The surface covered by this binder, on a cellulose-binding domain-containing protein from Streptomyces, was a stretch of β-strands and loops bearing three exposed tryptophans among polar and charged side chains. The binder was a helical miniprotein of 67 residues.

Target sequence: MVGLASPAEAATSATATYAKVSDWGTGFEGKWTVKNTGTTSLASWTVEWDFPSGTSVTSAWDADVTSSGTHWTAKNKSWNGTLAPGASVSFGFNGAGPGAPSGCKLNGGSCDGGSVPGDNPPSAPAVPYTHPPLP

Starting binder sequence: MSEFERLWREFERMLAELPPEKAEPAREQGEAMRRAGVSPRMFRRFIKNIRKYIDDVKREMGLPPSG

Predicted complex (target, then binder):
């Protein structure tokens, strides 16, 4: 007998898919697409990945992108976090350095269409200052 | 004036819409693209994405997007 999942954190199926849109040698344009492939709404989304050392996001749109070392996090903006079943959203960035993302997580779960939590983790306002200083 | 030079001037005007700390990473990438001789088509796509970035920054600051 499978126990009930918590109804307050209802999961959905979703994917986060990366594409390198352009590459000009010393830099590139990357794009992530989040798609709700399940039957319940995704209330918010957070995509996490690793870049190798020397690869970075330099400017981004449609997500709030931050890093800690080689670990990168993109969170929805206030206007694009809710995805109805079947809906997609994309965010993009210009990057520097050689490399591709690895170790993707979507709301803490798999990026490959498995079950993910229906929202991103709550923000912890005091903790984020442990990453390298940003100007 | 060449197509690339026209796009470059537009890019510089766009960067002036940002606080300096937000503009600097985009400027550095644009300069690297210029040095690498990227096509005007690729630079125009880059500029379209910089407009999206600028609009996000302005929206976070409570300003109207795109002028």
């Amino acid at each position: 007998m499978v126990g009930l999942a918590s109804p307050a954190e209802a999961a959905t199926s979703a994917t986060a898919t990366y594409a390198k849109v352009s590459d000009w040698g010393t830099g590139f344009e990357g794009k992530w697409t989040v798609k709700n492939t399940g039957t319940t709404s995704l209330a918010s989304w957070t995509v996490e990945w690793d870049f190798p050392s020397g690869t970075s996001v330099t400017s981004a749109w449609d997500a709030d992108v931050t890093s800690s070392g080689t670990h990168w996090t993109a969170k929805n903006k206030s206007w694009n976090g809710t995805l109805a079943p079947g809906a997609s959203v994309s965010f993009g960035f210009n990057g520097a350095g050689p490399g591709a993302p690895s170790g993707c997580k979507l709301n803490g779960g798999s990026c490959d269409g498995g079950s993910v939590p229906g929202d991103n983790p709550p923000s912890a306002p005091a903790v984020p200052y442990t990453h390298p200083p940003l100007p | 004036m060449s197509e690339f030079e026209r796009l470059w001037r537009e890019f510089e005007r766009m960067l002036a819409e940002l606080p300096p700390e937000k503009a600097e990473p985009a400027r550095e990438q644009g300069e690297a693209m210029r040095r690498a001789g990227v096509s005007p088509r690729m630079f125009r796509r880059f500029i379209k994405n910089i407009r999206k970035y600028i609009d996000d920054v302005k929206r976070e600051m409570g300003l109207p997007p795109s002028g």

Nothing was measured at the bench: the structures and the effect of each mutation were all computed predictions. Each mutant was made from, and compared with, the best design so far, here called the template.

At the start, binder Met33 in helix 2 and Met42 and Phe46 in helix 3 gathered around target Trp24. Helix 3 continued across target Trp61 toward Lys77 and Trp79.

Evaluation of p.Asp56Glu suggested poorer predicted binding. In helix 3, binder Asp56 lay against target Trp61 and Lys77, formed a salt bridge with the lysine, and hydrogen-bonded to the backbone of target Asp62 despite their like charges. Glutamate kept all of this and also reached target Trp79, so the contacts did not explain the decline.

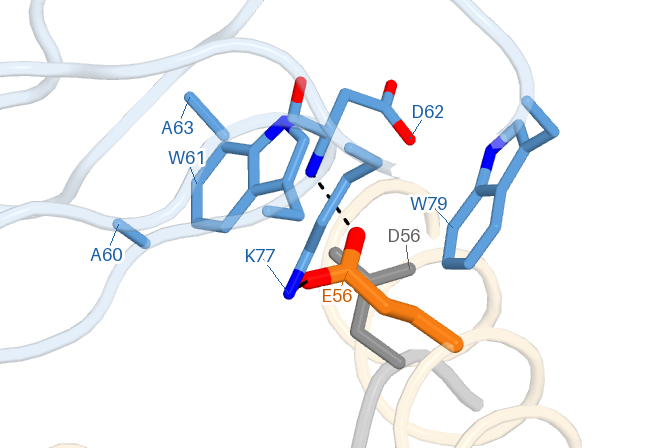
The p.Asp56Glu site, with the old side chain in gray, the new one in orange, and target residues including Trp61, Asp62, Lys77 and Trp79 in blue. These views use one predicted model apiece and draw its polar contacts as dashes; the description keeps to bonds found in a majority of the models.

The p.Gln29Thr mutant was predicted to bind far better. Binder Gln29, in helix 2, had hydrogen-bonded to target Thr58 and the Gly95 backbone; threonine instead nestled against target Trp24 and Asn94. Elsewhere, target Lys77 gained packing from binder Glu60 and lost its salt bridge to binder Asp56. A compact, branched side chain beside the indole may have been worth more than hydrogen bonds from a flexible one. This mutant became the template.

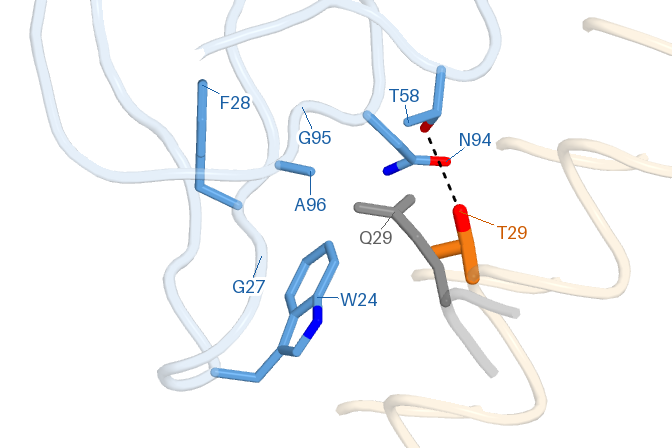
The p.Gln29Thr site with target Trp24, Thr58, Asn94 and Gly95.

The prediction classed p.Val38Tyr as strongly affinity-reducing. Binder Val38 had rested on target Trp24 from the loop between helices 2 and 3, whereas the tyrosine mutant could not be placed reliably on the target. The space was perhaps too small for a phenol ring.

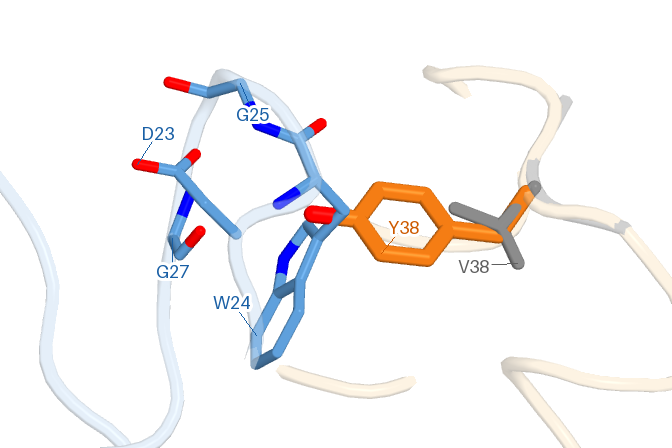
The p.Val38Tyr mutant laid onto the template's pose, near target Asp23, Trp24 and Gly25.

What p.Glu60Leu did was sharply reduce predicted binding. Binder Glu60, in helix 3, had lain against target Lys77 and Trp79 and paired its charge with the lysine, although target Asp64 was close by. Leucine held no lasting contact, and the binder shifted. The salt bridge probably helped to locate this end of the helix.

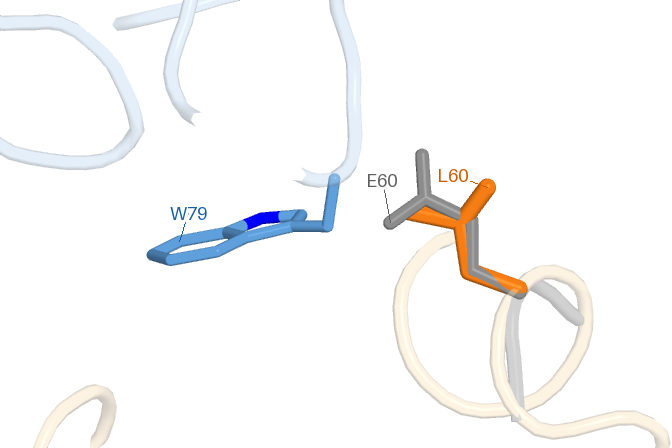
The p.Glu60Leu site with target Trp79, the template laid onto the mutant's pose.

Predicted affinity for p.Ala32Ile went down. In helix 2, binder Ala32 had only grazed target Thr26, and isoleucine made fuller contact with it. The added packing brought no net benefit, for reasons the contacts left unclear.

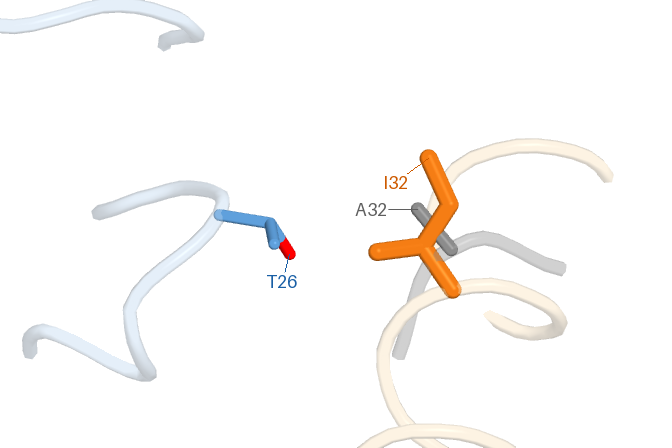
The p.Ala32Ile site with target Thr26.

Modelling p.Thr29Tyr suggested much poorer binding. The fit of binder Thr29 against target Trp24 and Asn94 gave way to a complex with no dependable arrangement. Since threonine had outperformed both glutamine and tyrosine, the position appeared to suit a short side chain.

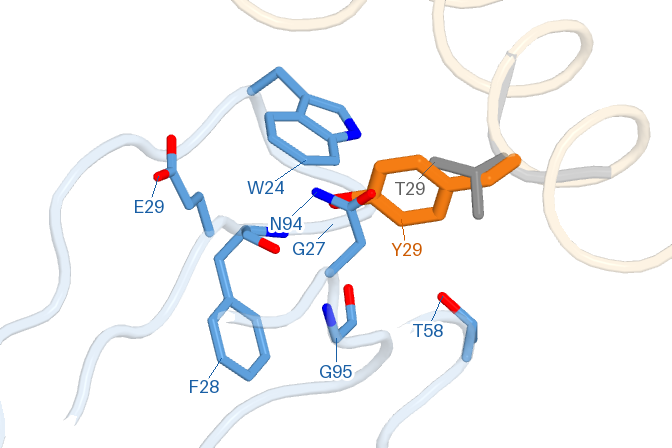
The p.Thr29Tyr mutant laid onto the template's pose, near target Trp24, Thr58 and Asn94.

The p.Phe46Thr mutant was expected to bind less well. The ring of binder Phe46, in helix 3, had covered target Asn94. Threonine made no persistent contact, and binder Glu60 lost its packing against target Lys77. The smaller residue presumably could not span the gap to the strand.

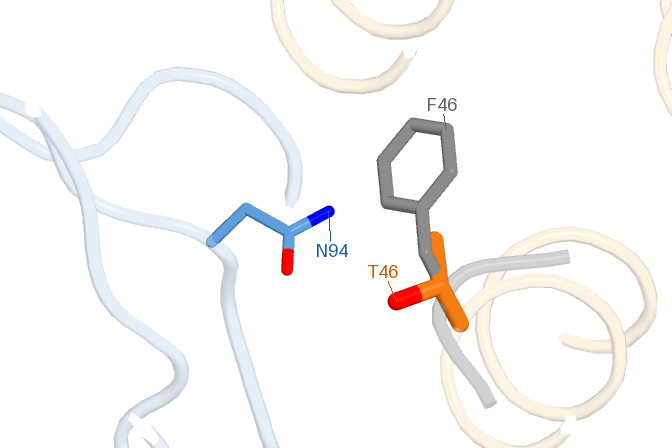
The p.Phe46Thr site with target Asn94.

By computation, p.Met33Trp was strongly affinity-reducing. Binder Met33 had leaned on target Trp24, and with tryptophan in its place no trustworthy binding mode emerged. A flexible thioether can mould itself to an aromatic face, which a rigid, bulky indole may have been unable to do here.

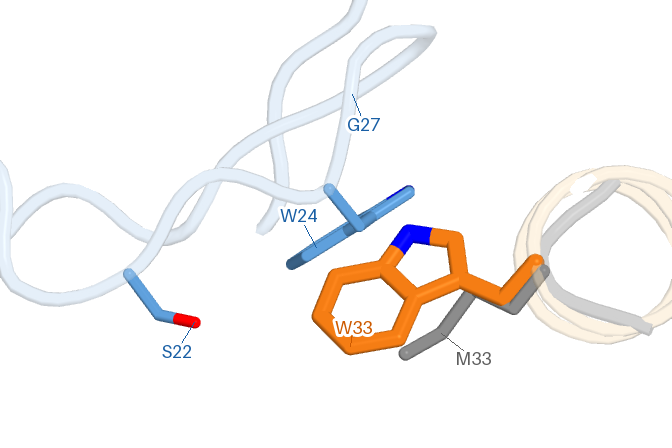
The p.Met33Trp mutant laid onto the template's pose, near target Ser22, Trp24 and Gly27.

The effect of p.Ile50Gln was to weaken predicted binding. Binder Ile50, in helix 3, had just brushed target Asn94. Glutamine formed a hydrogen bond to it, while packing between binder Glu60 and target Lys77 was lost. The new bond may not have repaid the cost of taking an amide out of water.

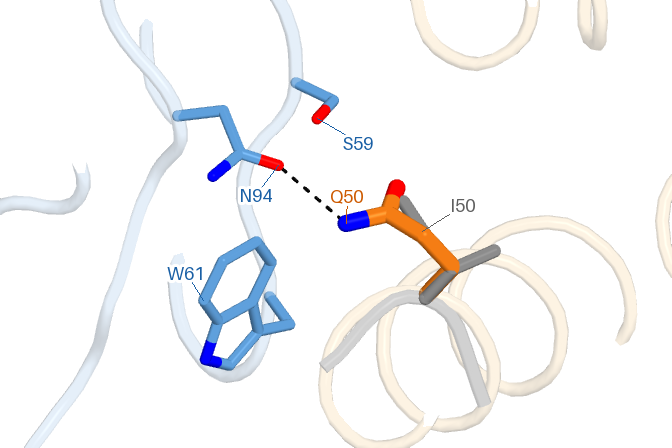
The p.Ile50Gln site with target Ser59, Trp61 and Asn94.

Predicted affinity for p.Arg45Lys fell. Binder Arg45, in helix 3, had formed a salt bridge with target Glu29, but lysine merely skimmed target Val21 and Ser22. Positive charge alone seemed insufficient, and the pairing probably relied on arginine's reach and broad guanidinium group.

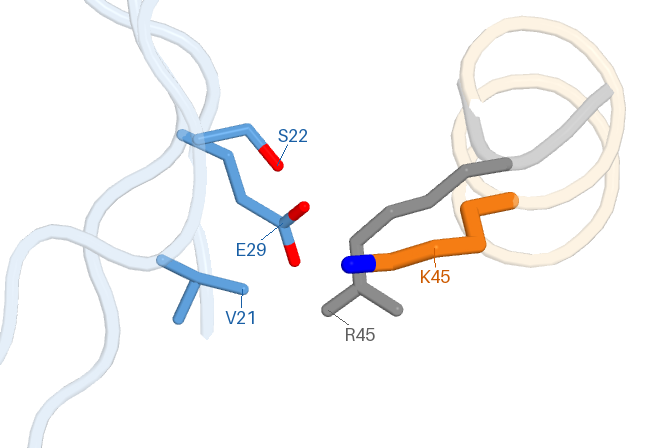
The p.Arg45Lys site with target Val21, Ser22 and Glu29.

Calculations on p.Met33Phe pointed to far poorer binding. Where binder Met33 had fitted against target Trp24, phenylalanine left the placement of the whole binder uncertain. As with tryptophan, hydrophobicity apparently could not substitute for methionine's slim, pliable shape.

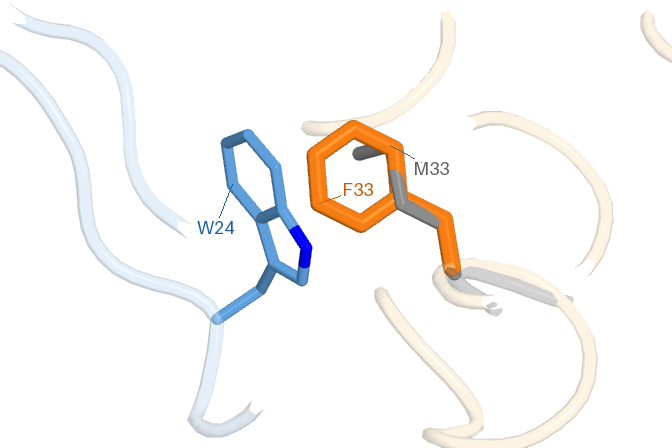
The p.Met33Phe mutant laid onto the template's pose, beside target Trp24.

The p.Asp56Phe mutant was predicted to bind much worse. In this template, binder Asp56 hydrogen-bonded to the backbone of target Asp62 and touched target Lys77 and Trp79. Phenylalanine kept only the Lys77 contact, and binder Glu60 stopped packing against that lysine. Any relief of charge repulsion seemed to be outweighed by these losses.

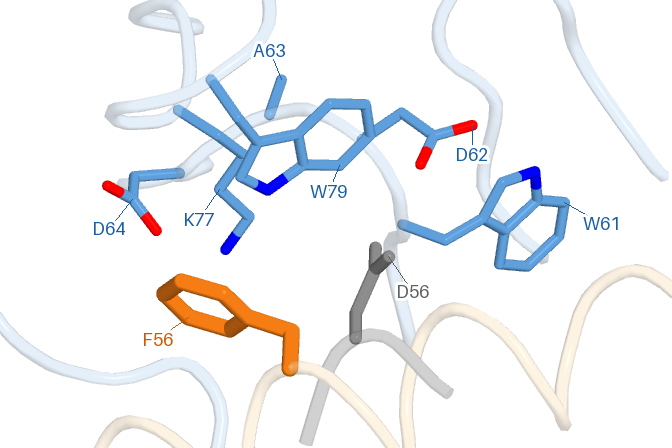
The p.Asp56Phe site with target Trp61, Asp62, Lys77 and Trp79.

The prediction placed p.Lys52Phe among the affinity-reducing mutations. Binder Lys52, in helix 3, lay along target Trp61, and so did phenylalanine, leaving no clear explanation in the contacts. Lysine can be a good partner for an indole, through both its methylene chain and its charge.

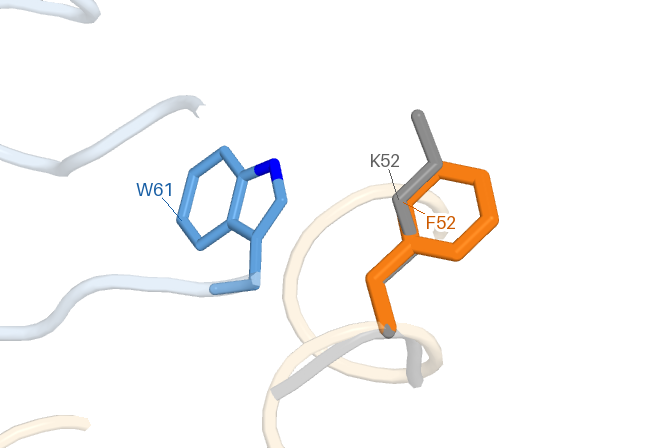
The p.Lys52Phe site with target Trp61.

What p.Tyr53Gln did was strengthen predicted binding. Binder Tyr53, in helix 3, had made only glancing contact with target Ala60 and Trp61. Glutamine settled against Trp61, although binder Glu60 lost its packing with target Lys77. The narrower, more flexible side chain plausibly fitted the indole better. This mutant, which retained p.Gln29Thr, became the template.

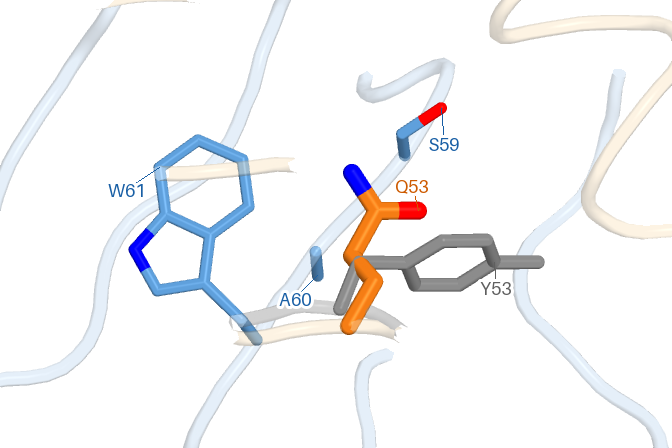
The p.Tyr53Gln site with target Ser59, Ala60 and Trp61.

Predicted affinity for p.Arg45Thr declined. Binder Arg45 now lay against target Val21 and Glu29 as well as forming its salt bridge, whereas threonine scarcely reached the glutamate. Taken with the lysine result, this suggested a need for both length and a guanidinium group.

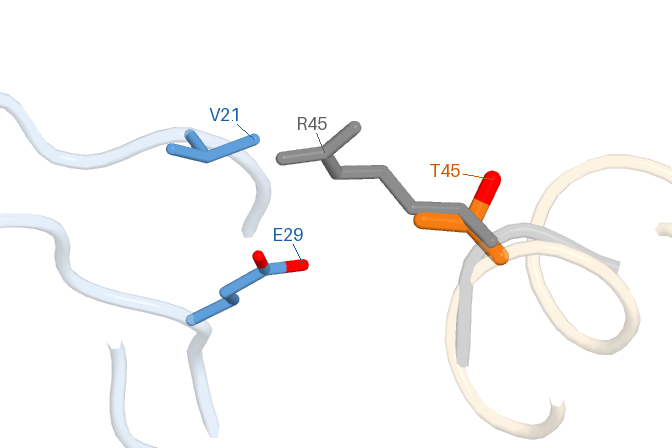
The p.Arg45Thr site with target Val21 and Glu29.

Modelling p.Gln53His indicated weaker binding. Histidine gave up binder Gln53's contact with target Trp61 in favor of target Ser59 and a hydrogen bond to the Ala60 backbone. Salt bridges appeared from binder Lys52 to target Asp62 and from binder Asp56 to target Lys77, but Asp56 drew away from target Asp62, losing the backbone hydrogen bond and its contact with target Trp79. Neither ring tried at position 53 engaged Trp61 as glutamine did, which may explain the preference.

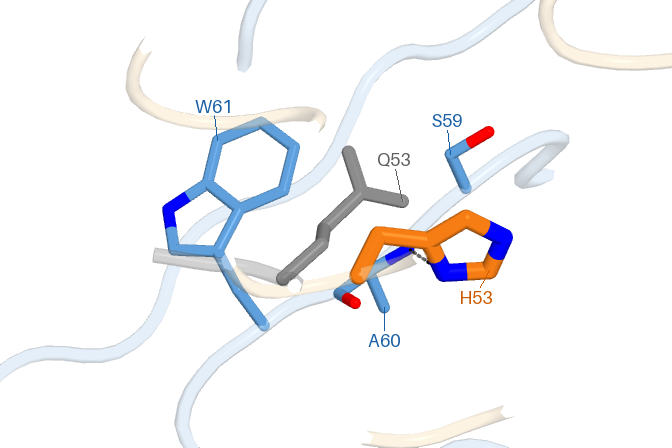
The p.Gln53His site with target Ser59, Ala60 and Trp61.

The p.Met33Glu mutant was expected to bind far less well. With glutamate replacing binder Met33 beside target Trp24, no reliable complex was found. Glutamate is also unbranched, but a carboxylate is poorly suited to an electron-rich ring face. Together with the aromatic substitutions, this implied a position requiring both flexibility and nonpolar character.

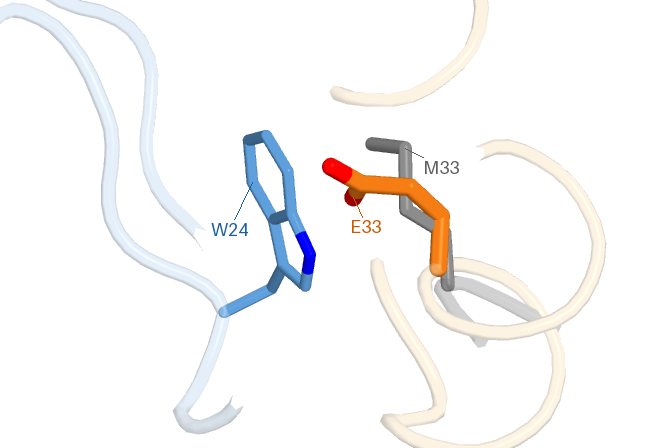
The p.Met33Glu mutant laid onto the template's pose, beside target Trp24.

On the template carrying Gln53, p.Asp56Phe was again computed to be strongly affinity-reducing. Phenylalanine kept contact with target Lys77 but lost target Trp79 and the hydrogen bond to the Asp62 backbone. Target Trp24 exchanged binder Val38 and Met42 for Ala36, and Met42 moved to target Ser22. Binder Arg59 left target Trp79, while binder Lys52 gained a salt bridge to target Asp62. Since glutamate had kept the hydrogen bond and still fared worse, aspartate's short length probably mattered alongside its polarity.

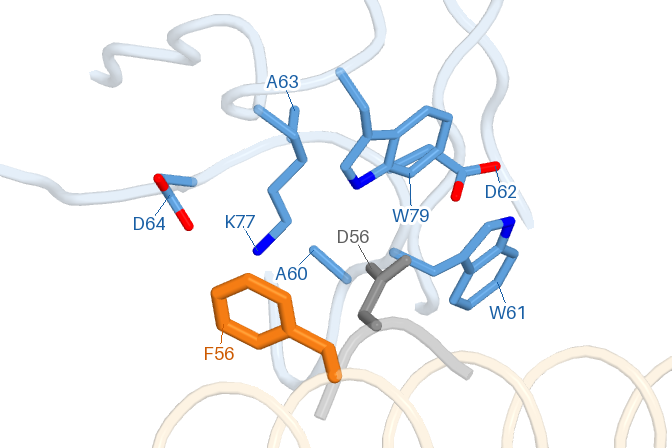
The p.Asp56Phe site with target Ala60, Trp61, Asp62, Lys77 and Trp79.

The best design overall was p.Gln29Thr/p.Tyr53Gln. Its interface was modelled with confidence, and it was predicted to bind far better than the starting binder.

Final binder sequence: MSEFERLWREFERMLAELPPEKAEPARETGEAMRRAGVSPRMFRRFIKNIRKQIDDVKREMGLPPSG

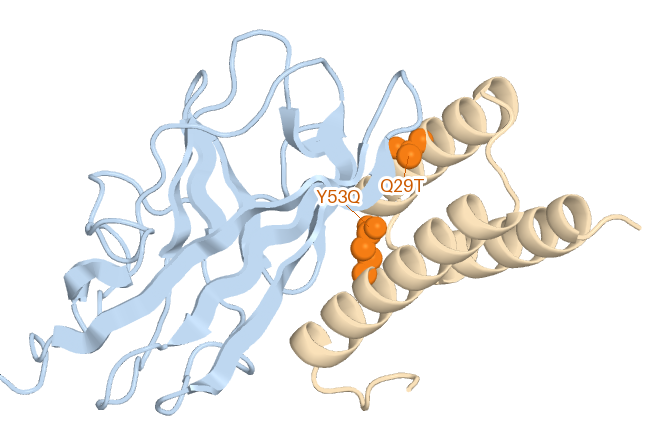
The whole final complex, with the target in pale blue, the binder in pale orange, and the side chains changed by p.Gln29Thr/p.Tyr53Gln as orange spheres.

The predictions favored a binder that met the target's tryptophans with compact or flexible side chains. Target Trp24 was best served by a short Thr29, a small Val38 and a pliable, nonpolar Met33 on the binder, accompanied by Met42. Target Trp61 was covered by binder Lys52 and Gln53, along with Asn49, which also hydrogen-bonded to target Glu29. Target Trp79 was met by binder Asp56, Arg59 and Glu60. Of these binder residues, Met42, Asn49 and Arg59 were never varied.

The predictions also favored binder Phe46 over target Asn94, salt bridges from binder Arg45 to target Glu29 and from binder Glu60 to target Lys77, and a short acid at binder position 56 bonded to the target backbone. They weighed against aromatic rings at binder positions 29, 33, 38, 52, 53 and 56, an acid at 33, extra bulk at 32 and an amide at 50. Even conservative exchanges at 45 and 56 lowered predicted affinity, and an added contact was no assurance of a better design.